# Design review: a minibinder against a DUF2200 protein

The target is a DUF2200 domain-containing protein, and the sequence shown may be a single domain of it.

Target sequence: MNKATNHNERIRTMTFASVYPHYVAKIEKKGRTKAELHQVITWLTGYDEADILRHIRENSTFETFFAEATLNPNASLITGVICGYRVEEIEDPLTQQVRYLDKLVDELAKGRKMEKILRAS

Starting design, a 70-residue minibinder: GAPTEEEMEEILMELAKLKRKARLKARDELLEHLVENATNKELTRYYYMFIDVMQDADEAEEEAEAAAAQ

The site is mostly helical. Target H7, R10 and M14 form one region, V19, H22, Y23 and K26 another, and R99, D102, D106 and K110 a third, alongside a loop running from V81 to R86. The binder meets this surface with its second and third helices and the loop between them.

All structures and binding outcomes here come from computational prediction, not measurement. Each variant is built on and compared with the baseline, the best design so far, and its substitutions carry forward only if it ranks higher.

## 1. N40D/Q55F

Here N40D/Q55F is examined. On binder helix 3, N40 hydrogen-bonds to target R10, while Q55 rests against target I82 and hydrogen-bonds to D106 and the backbone of V81 and C83. Predicted binding is greatly diminished by the pair.

D40 forms a salt bridge with target R10. F55 lies against target I82, D102, K103 and D106, but its ring cannot replace the glutamine's hydrogen bonds. That loss is a plausible cause, although neither substitution is tested alone.

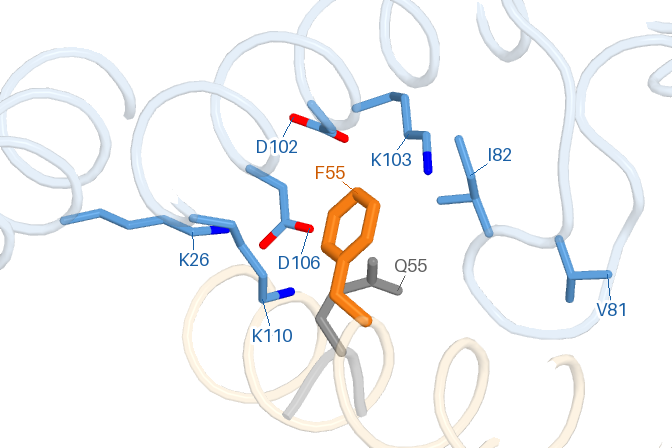
Q55F near target I82, D102 and D106, with the old side chain in gray, the new one in orange and target residues in blue. In every panel, a dashed line is a polar contact in that particular model; the text goes by what most predictions agree on, which may be fewer bonds.

## 2. Y48G/E59D

Y48, on binder helix 3, sits among target V19, H22 and Y23 and hydrogen-bonds to D102. Further along, binder E59 lies against target K110 and pairs with its charge. On a quick pass, Y48G/E59D seems to hurt predicted binding badly.

D59 keeps the salt bridge, whereas G48 only grazes target H22. Losing the aromatic ring probably matters most, and glycine also tends to destabilize helices, but the two substitutions are not separated.

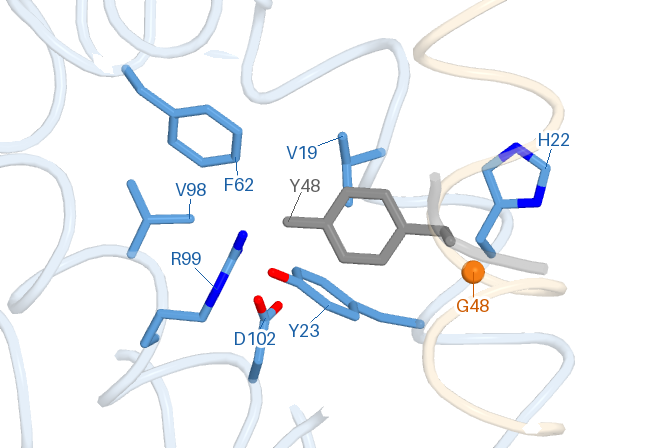
Y48G with target V19, H22, Y23 and D102.

## 3. L24A

L24A shortens a leucine on binder helix 2 that touches G84 in the target loop. Against the target, this variant is predicted to perform worse than the baseline.

A24 makes no lasting contact, and a new hydrogen bond from binder D28 to target Y85 does not compensate. Alanine appears too short to cover the backbone that a glycine leaves exposed.

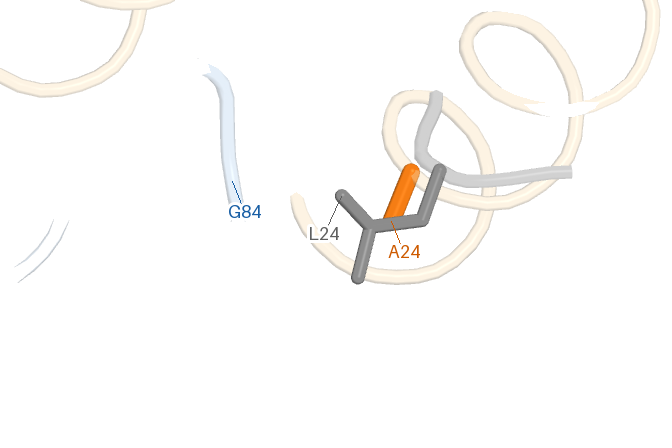
L24A beside target G84.

## 4. R27Q

R27Q replaces a helix 2 arginine that hydrogen-bonds to the backbone of target C83 and G84 and lies along C83 and Y85. Modeling suggests that the binder loses a great deal of affinity.

Q27 keeps only the bond to the C83 backbone, and binder M54 also loses touch with that cysteine. Arginine's reach and multiple donor groups probably hold this loop in a way glutamine cannot.

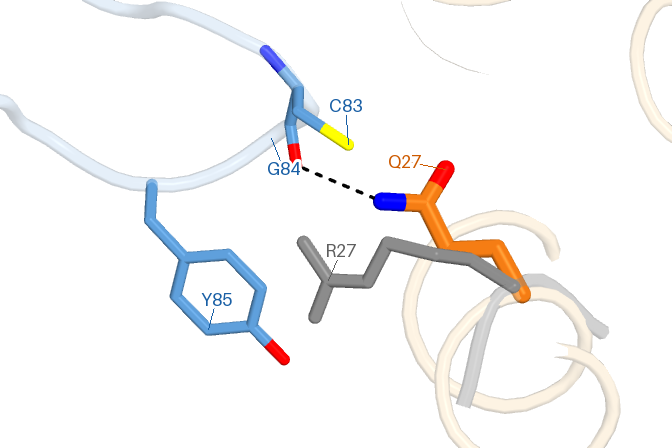
R27Q with target C83, G84 and Y85.

## 5. N40Q

N40Q adds a methylene to the asparagine that hydrogen-bonds to target R10 from the start of helix 3. As a variant of the baseline, it is predicted to be a stronger binder.

Q40 still bonds to R10 and also reaches that residue's backbone and target T13. Elsewhere, binder Y48 gains a hydrogen bond to target R99. The extra length likely lets the same amide group find more partners. N40Q enters the baseline.

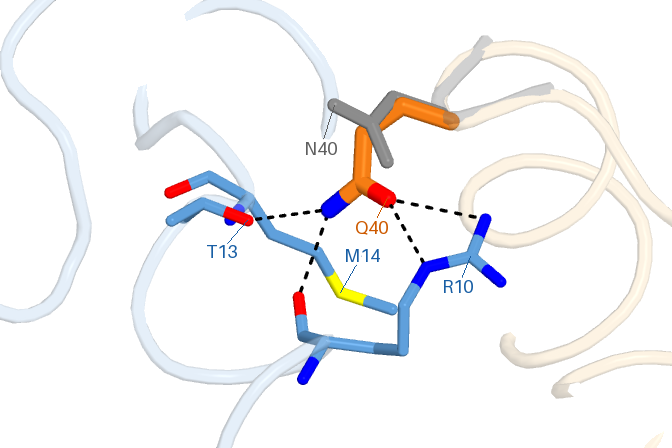
N40Q with target R10, T13 and M14.

## 6. E59I

E59I removes the charge from the helix 3 glutamate that forms a salt bridge with target K110. Computed binding after the substitution is worse than that of the baseline.

I59 still touches K110, but the salt bridge is gone, as is the bond from binder Y48 to target R99. In this design, nonpolar contact with the lysine seems a poor exchange for charge pairing.

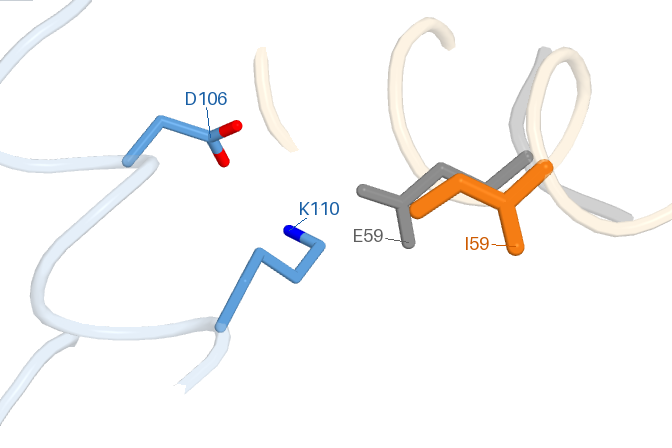
E59I near target D106 and K110.

## 7. M54W

M54W enlarges a helix 3 methionine that rests on target C83. Against the target, the variant is expected to perform on par with the baseline, which stays unchanged.

W54 touches the same cysteine. Nearby contacts shift both ways: binder R27 gains a hydrogen bond to target Y85, while binder Q55 loses its bond to the target V81 backbone. The position apparently has room for bulk but gains nothing from it.

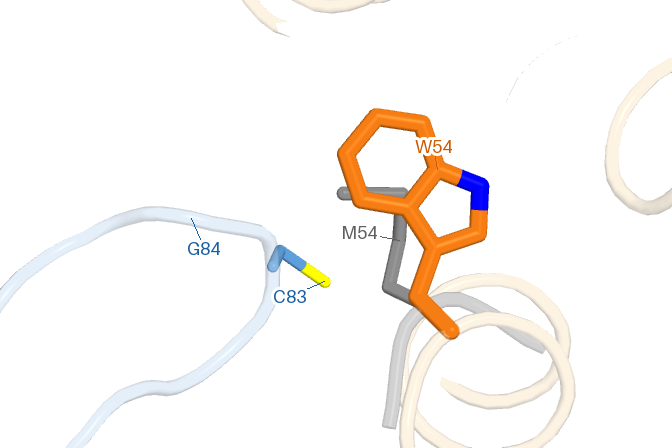
M54W beside target C83 and G84.

## 8. V35T

Here V35T is examined. This helix 2 valine contacts target N6, H7 and R10, and its backbone hydrogen-bonds to R10. Predicted binding is essentially unaffected, and valine stays.

T35 keeps the N6 contact and the backbone bond, and its hydroxyl bonds to target H7. Threonine has nearly the shape of valine, and the new polar contact may offset the reduced packing.

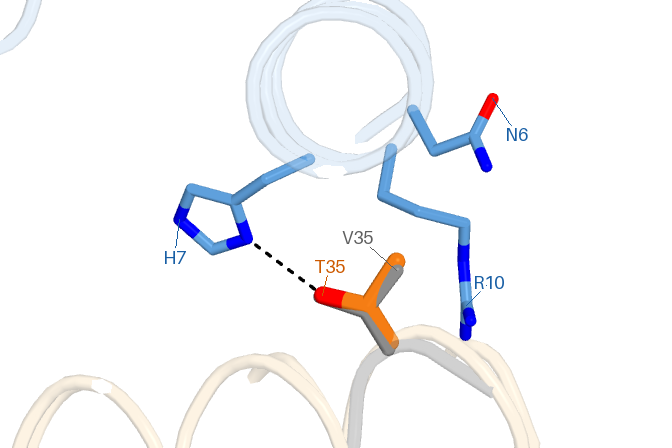
V35T with target N6, H7 and R10.

## 9. L43R

L43R puts a charge on helix 3 where leucine lies against target R10 and M14. At first pass, it seems to hurt modeled binding severely.

R43 finds no stable partner on the target, and binder R27 loses part of its hold on the target loop. A positive group is probably unwelcome beside R10, and it leaves the methionine without its nonpolar neighbor.

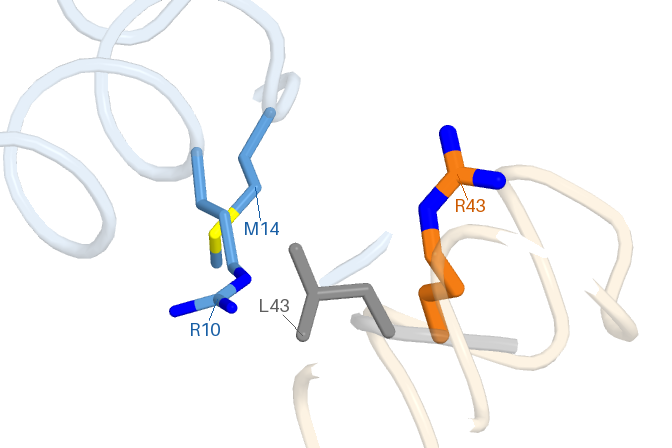
L43R with target R10 and M14.

## 10. Q55N

Q55N shortens the helix 3 glutamine that links target D106 with the backbone of V81 and C83. Modeling suggests that the binder loses affinity.

N55 still touches target I82 and D106 and bonds to the C83 backbone, but the hydrogen bonds to V81 and D106 disappear. Since the amide is unchanged, the likely problem is reach: asparagine cannot span the gap between the target's loop and helix.

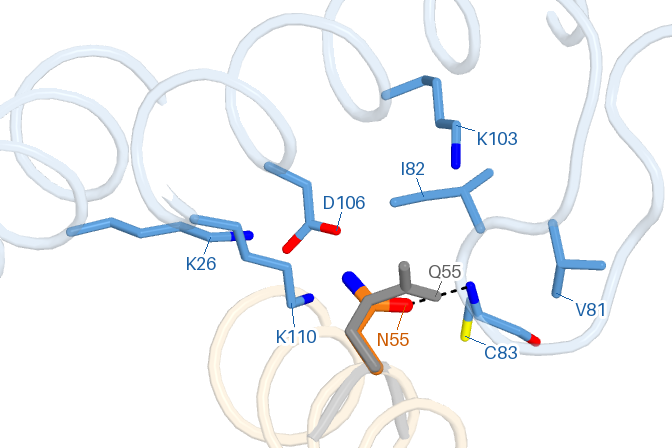
Q55N with target V81, I82, C83 and D106.

## 11. L43F/D58R

Both substitutions fall on helix 3, where L43 contacts target R10 and M14 and D58 only brushes target V81 and G84. As a variant of the baseline, L43F/D58R is predicted to be a stronger binder.

F43 keeps the leucine's partners, while binder T44 gains contact with target M14 and binder Y47 with target I11. R58 rests on target V81, despite sitting near the like charge of target R86. Fuller packing at either position could explain the gain, so neither takes sole credit. Both join N40Q in the baseline.

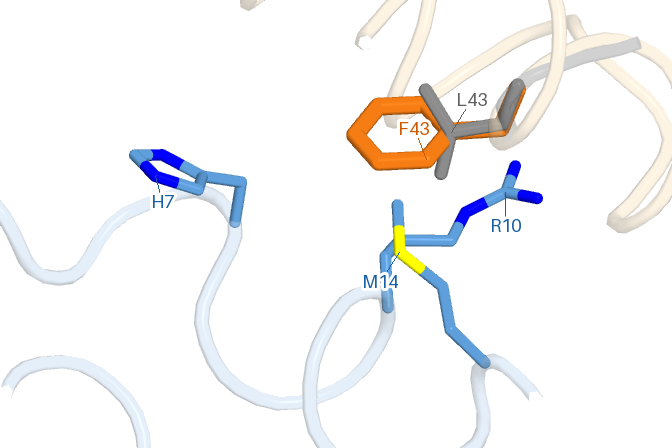
L43F with target H7, R10 and M14.

## 12. R27W/F43G

R27W/F43G alters both the arginine bonded to the backbone of target C83 and G84 and the phenylalanine covering target R10 and M14. Computed binding after these substitutions is far worse than that of the baseline.

W27 touches target C83 and hydrogen-bonds to H7, but makes no bonds to the loop backbone. G43 scarcely reaches R10, and the backbones of binder V35 and A38 let go of that arginine. Both changes plausibly contribute, in unknown proportions.

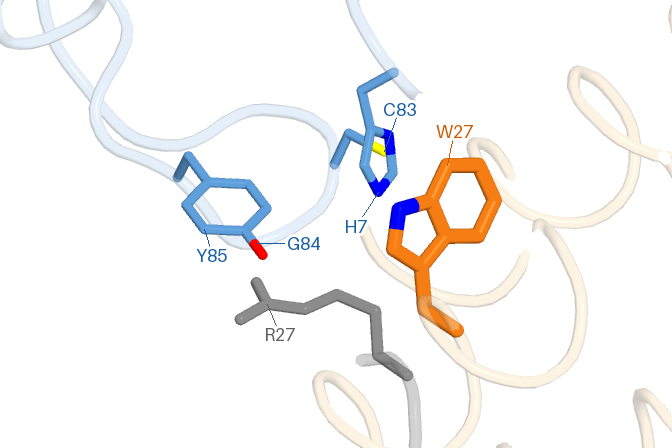
R27W with target H7, C83, G84 and Y85.

## 13. D28W

Here D28W is examined, at a helix 2 aspartate that has only marginal contact with target Y85. Predicted binding is diminished by it.

W28 leans on target K3, while binder Y47 loses its packing against target R99. These contacts do not clearly explain the decline.

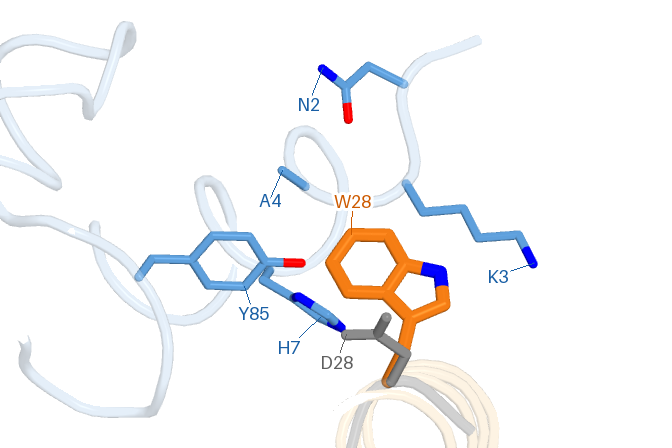
D28W near target K3, H7 and Y85.

## 14. F50L

F50L trims a helix 3 phenylalanine that touches target C83. On a quick pass, it seems to help predicted binding.

L50 touches the same cysteine and no other contact changes, so the contacts offer no explanation. Leucine may simply suit the helix or the binder's own packing better. F50L is added to the baseline.

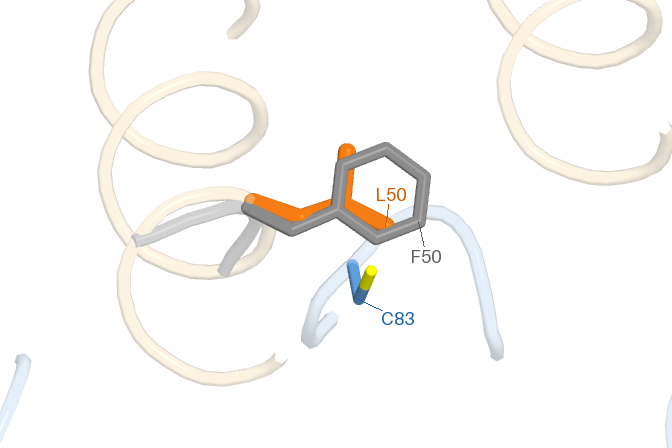
F50L beside target C83.

## 15. Y47W/D56F

On binder helix 3, Y47 hydrogen-bonds to target H7 and R99 and lies against H7, I11 and M14, while D56 forms a salt bridge with target K110. Against the target, the Y47W/D56F variant is predicted to perform on par with the baseline, and it is not carried forward.

W47 trades the hydrogen bonds for packing across target H7, M14, C83 and R99. F56 has no persistent contact. Either both changes are tolerated, or a gain from one masks a loss from the other.

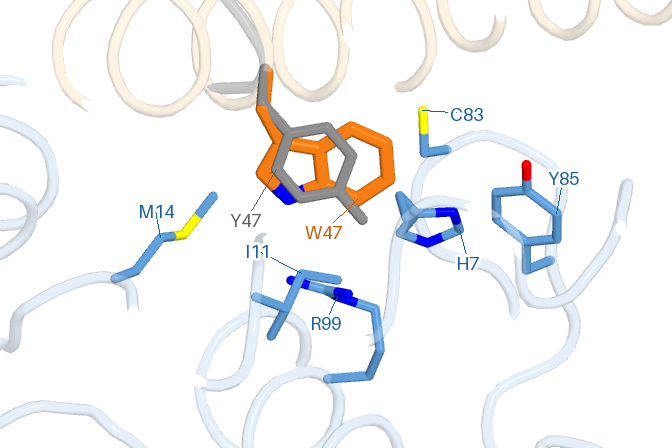
Y47W with target H7, M14, C83 and R99.

## 16. F43D

F43D puts a short acidic side chain in place of the helix 3 ring that covers target R10 and M14. Modeling suggests that the binder loses much of its affinity.

Despite its complementary charge, D43 hardly meets R10, and the backbone bonds from binder L34 and V35 to that arginine are lost. Taken with L43R, this suggests that the position needs nonpolar bulk and that neither charge can stand in for it.

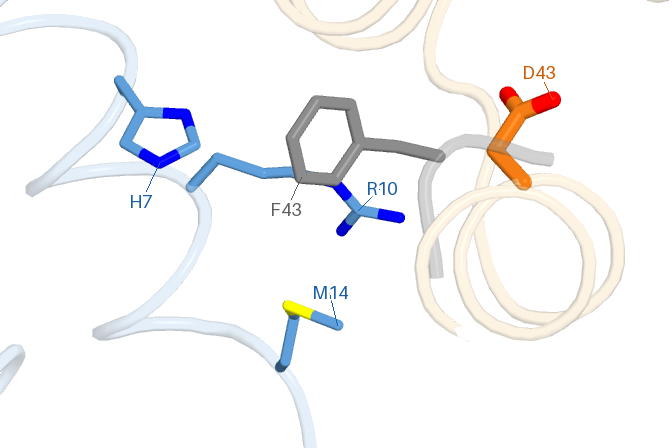
F43D with target H7, R10 and M14.

## 17. Y47R

Y47R replaces the helix 3 tyrosine that bonds to target H7 and R99 and contacts I11 and M14. Predicted binding after the substitution is on par with that of the baseline, so tyrosine stays.

R47 preserves the contacts with I11 and M14, presumably through its aliphatic stem, and forms a salt bridge with target D102. That gain may be balanced by the lost hydrogen bonds and the nearby positive charge of target R99.

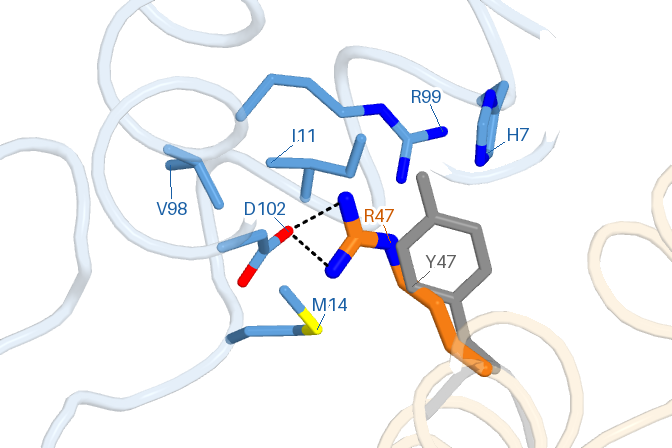
Y47R with target I11, M14, R99 and D102.

## The best design

The best design carries N40Q/L43F/F50L/D58R. It is predicted to bind far better than the starting design, and its interface is modeled with confidence.

Final sequence: GAPTEEEMEEILMELAKLKRKARLKARDELLEHLVENATQKEFTRYYYMLIDVMQDAREAEEEAEAAAAQ

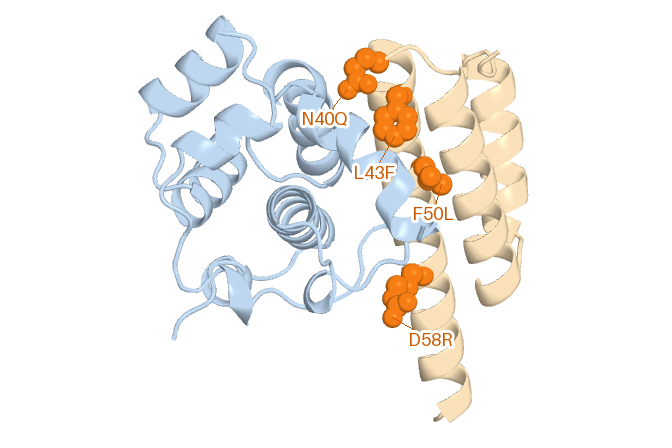
The final complex, with the target in pale blue, the binder in pale orange and the side chains that differ from the start as orange spheres.

## What this target wants

Around target R10 and M14, the predictions favor a substantial hydrophobic side chain at binder position 43: leucine, or phenylalanine as tested together with R58. They also favor glutamine at 40, while the binder backbone at 34, 35, 38 and 39 supplies further hydrogen bonds to R10.

At the target loop, they favor long polar side chains that reach its backbone, namely arginine at binder position 27 and glutamine at 55. Leucine is preferred to alanine at 24 and to phenylalanine at 50. Tyrosine at 48 appears to anchor the binder among target V19, H22, Y23 and D102, although that evidence comes from a paired substitution. Glutamate is preferred to isoleucine at 59, opposite target K110.

Binder positions 35, 47 and 54 look more permissive, accepting threonine, arginine and tryptophan respectively without predicted benefit. The changes to avoid are a charge at 43, shorter side chains at 27 or 55, tryptophan at 28 and, probably, glycine at 43 or 48 and aromatic rings at 27 or 55.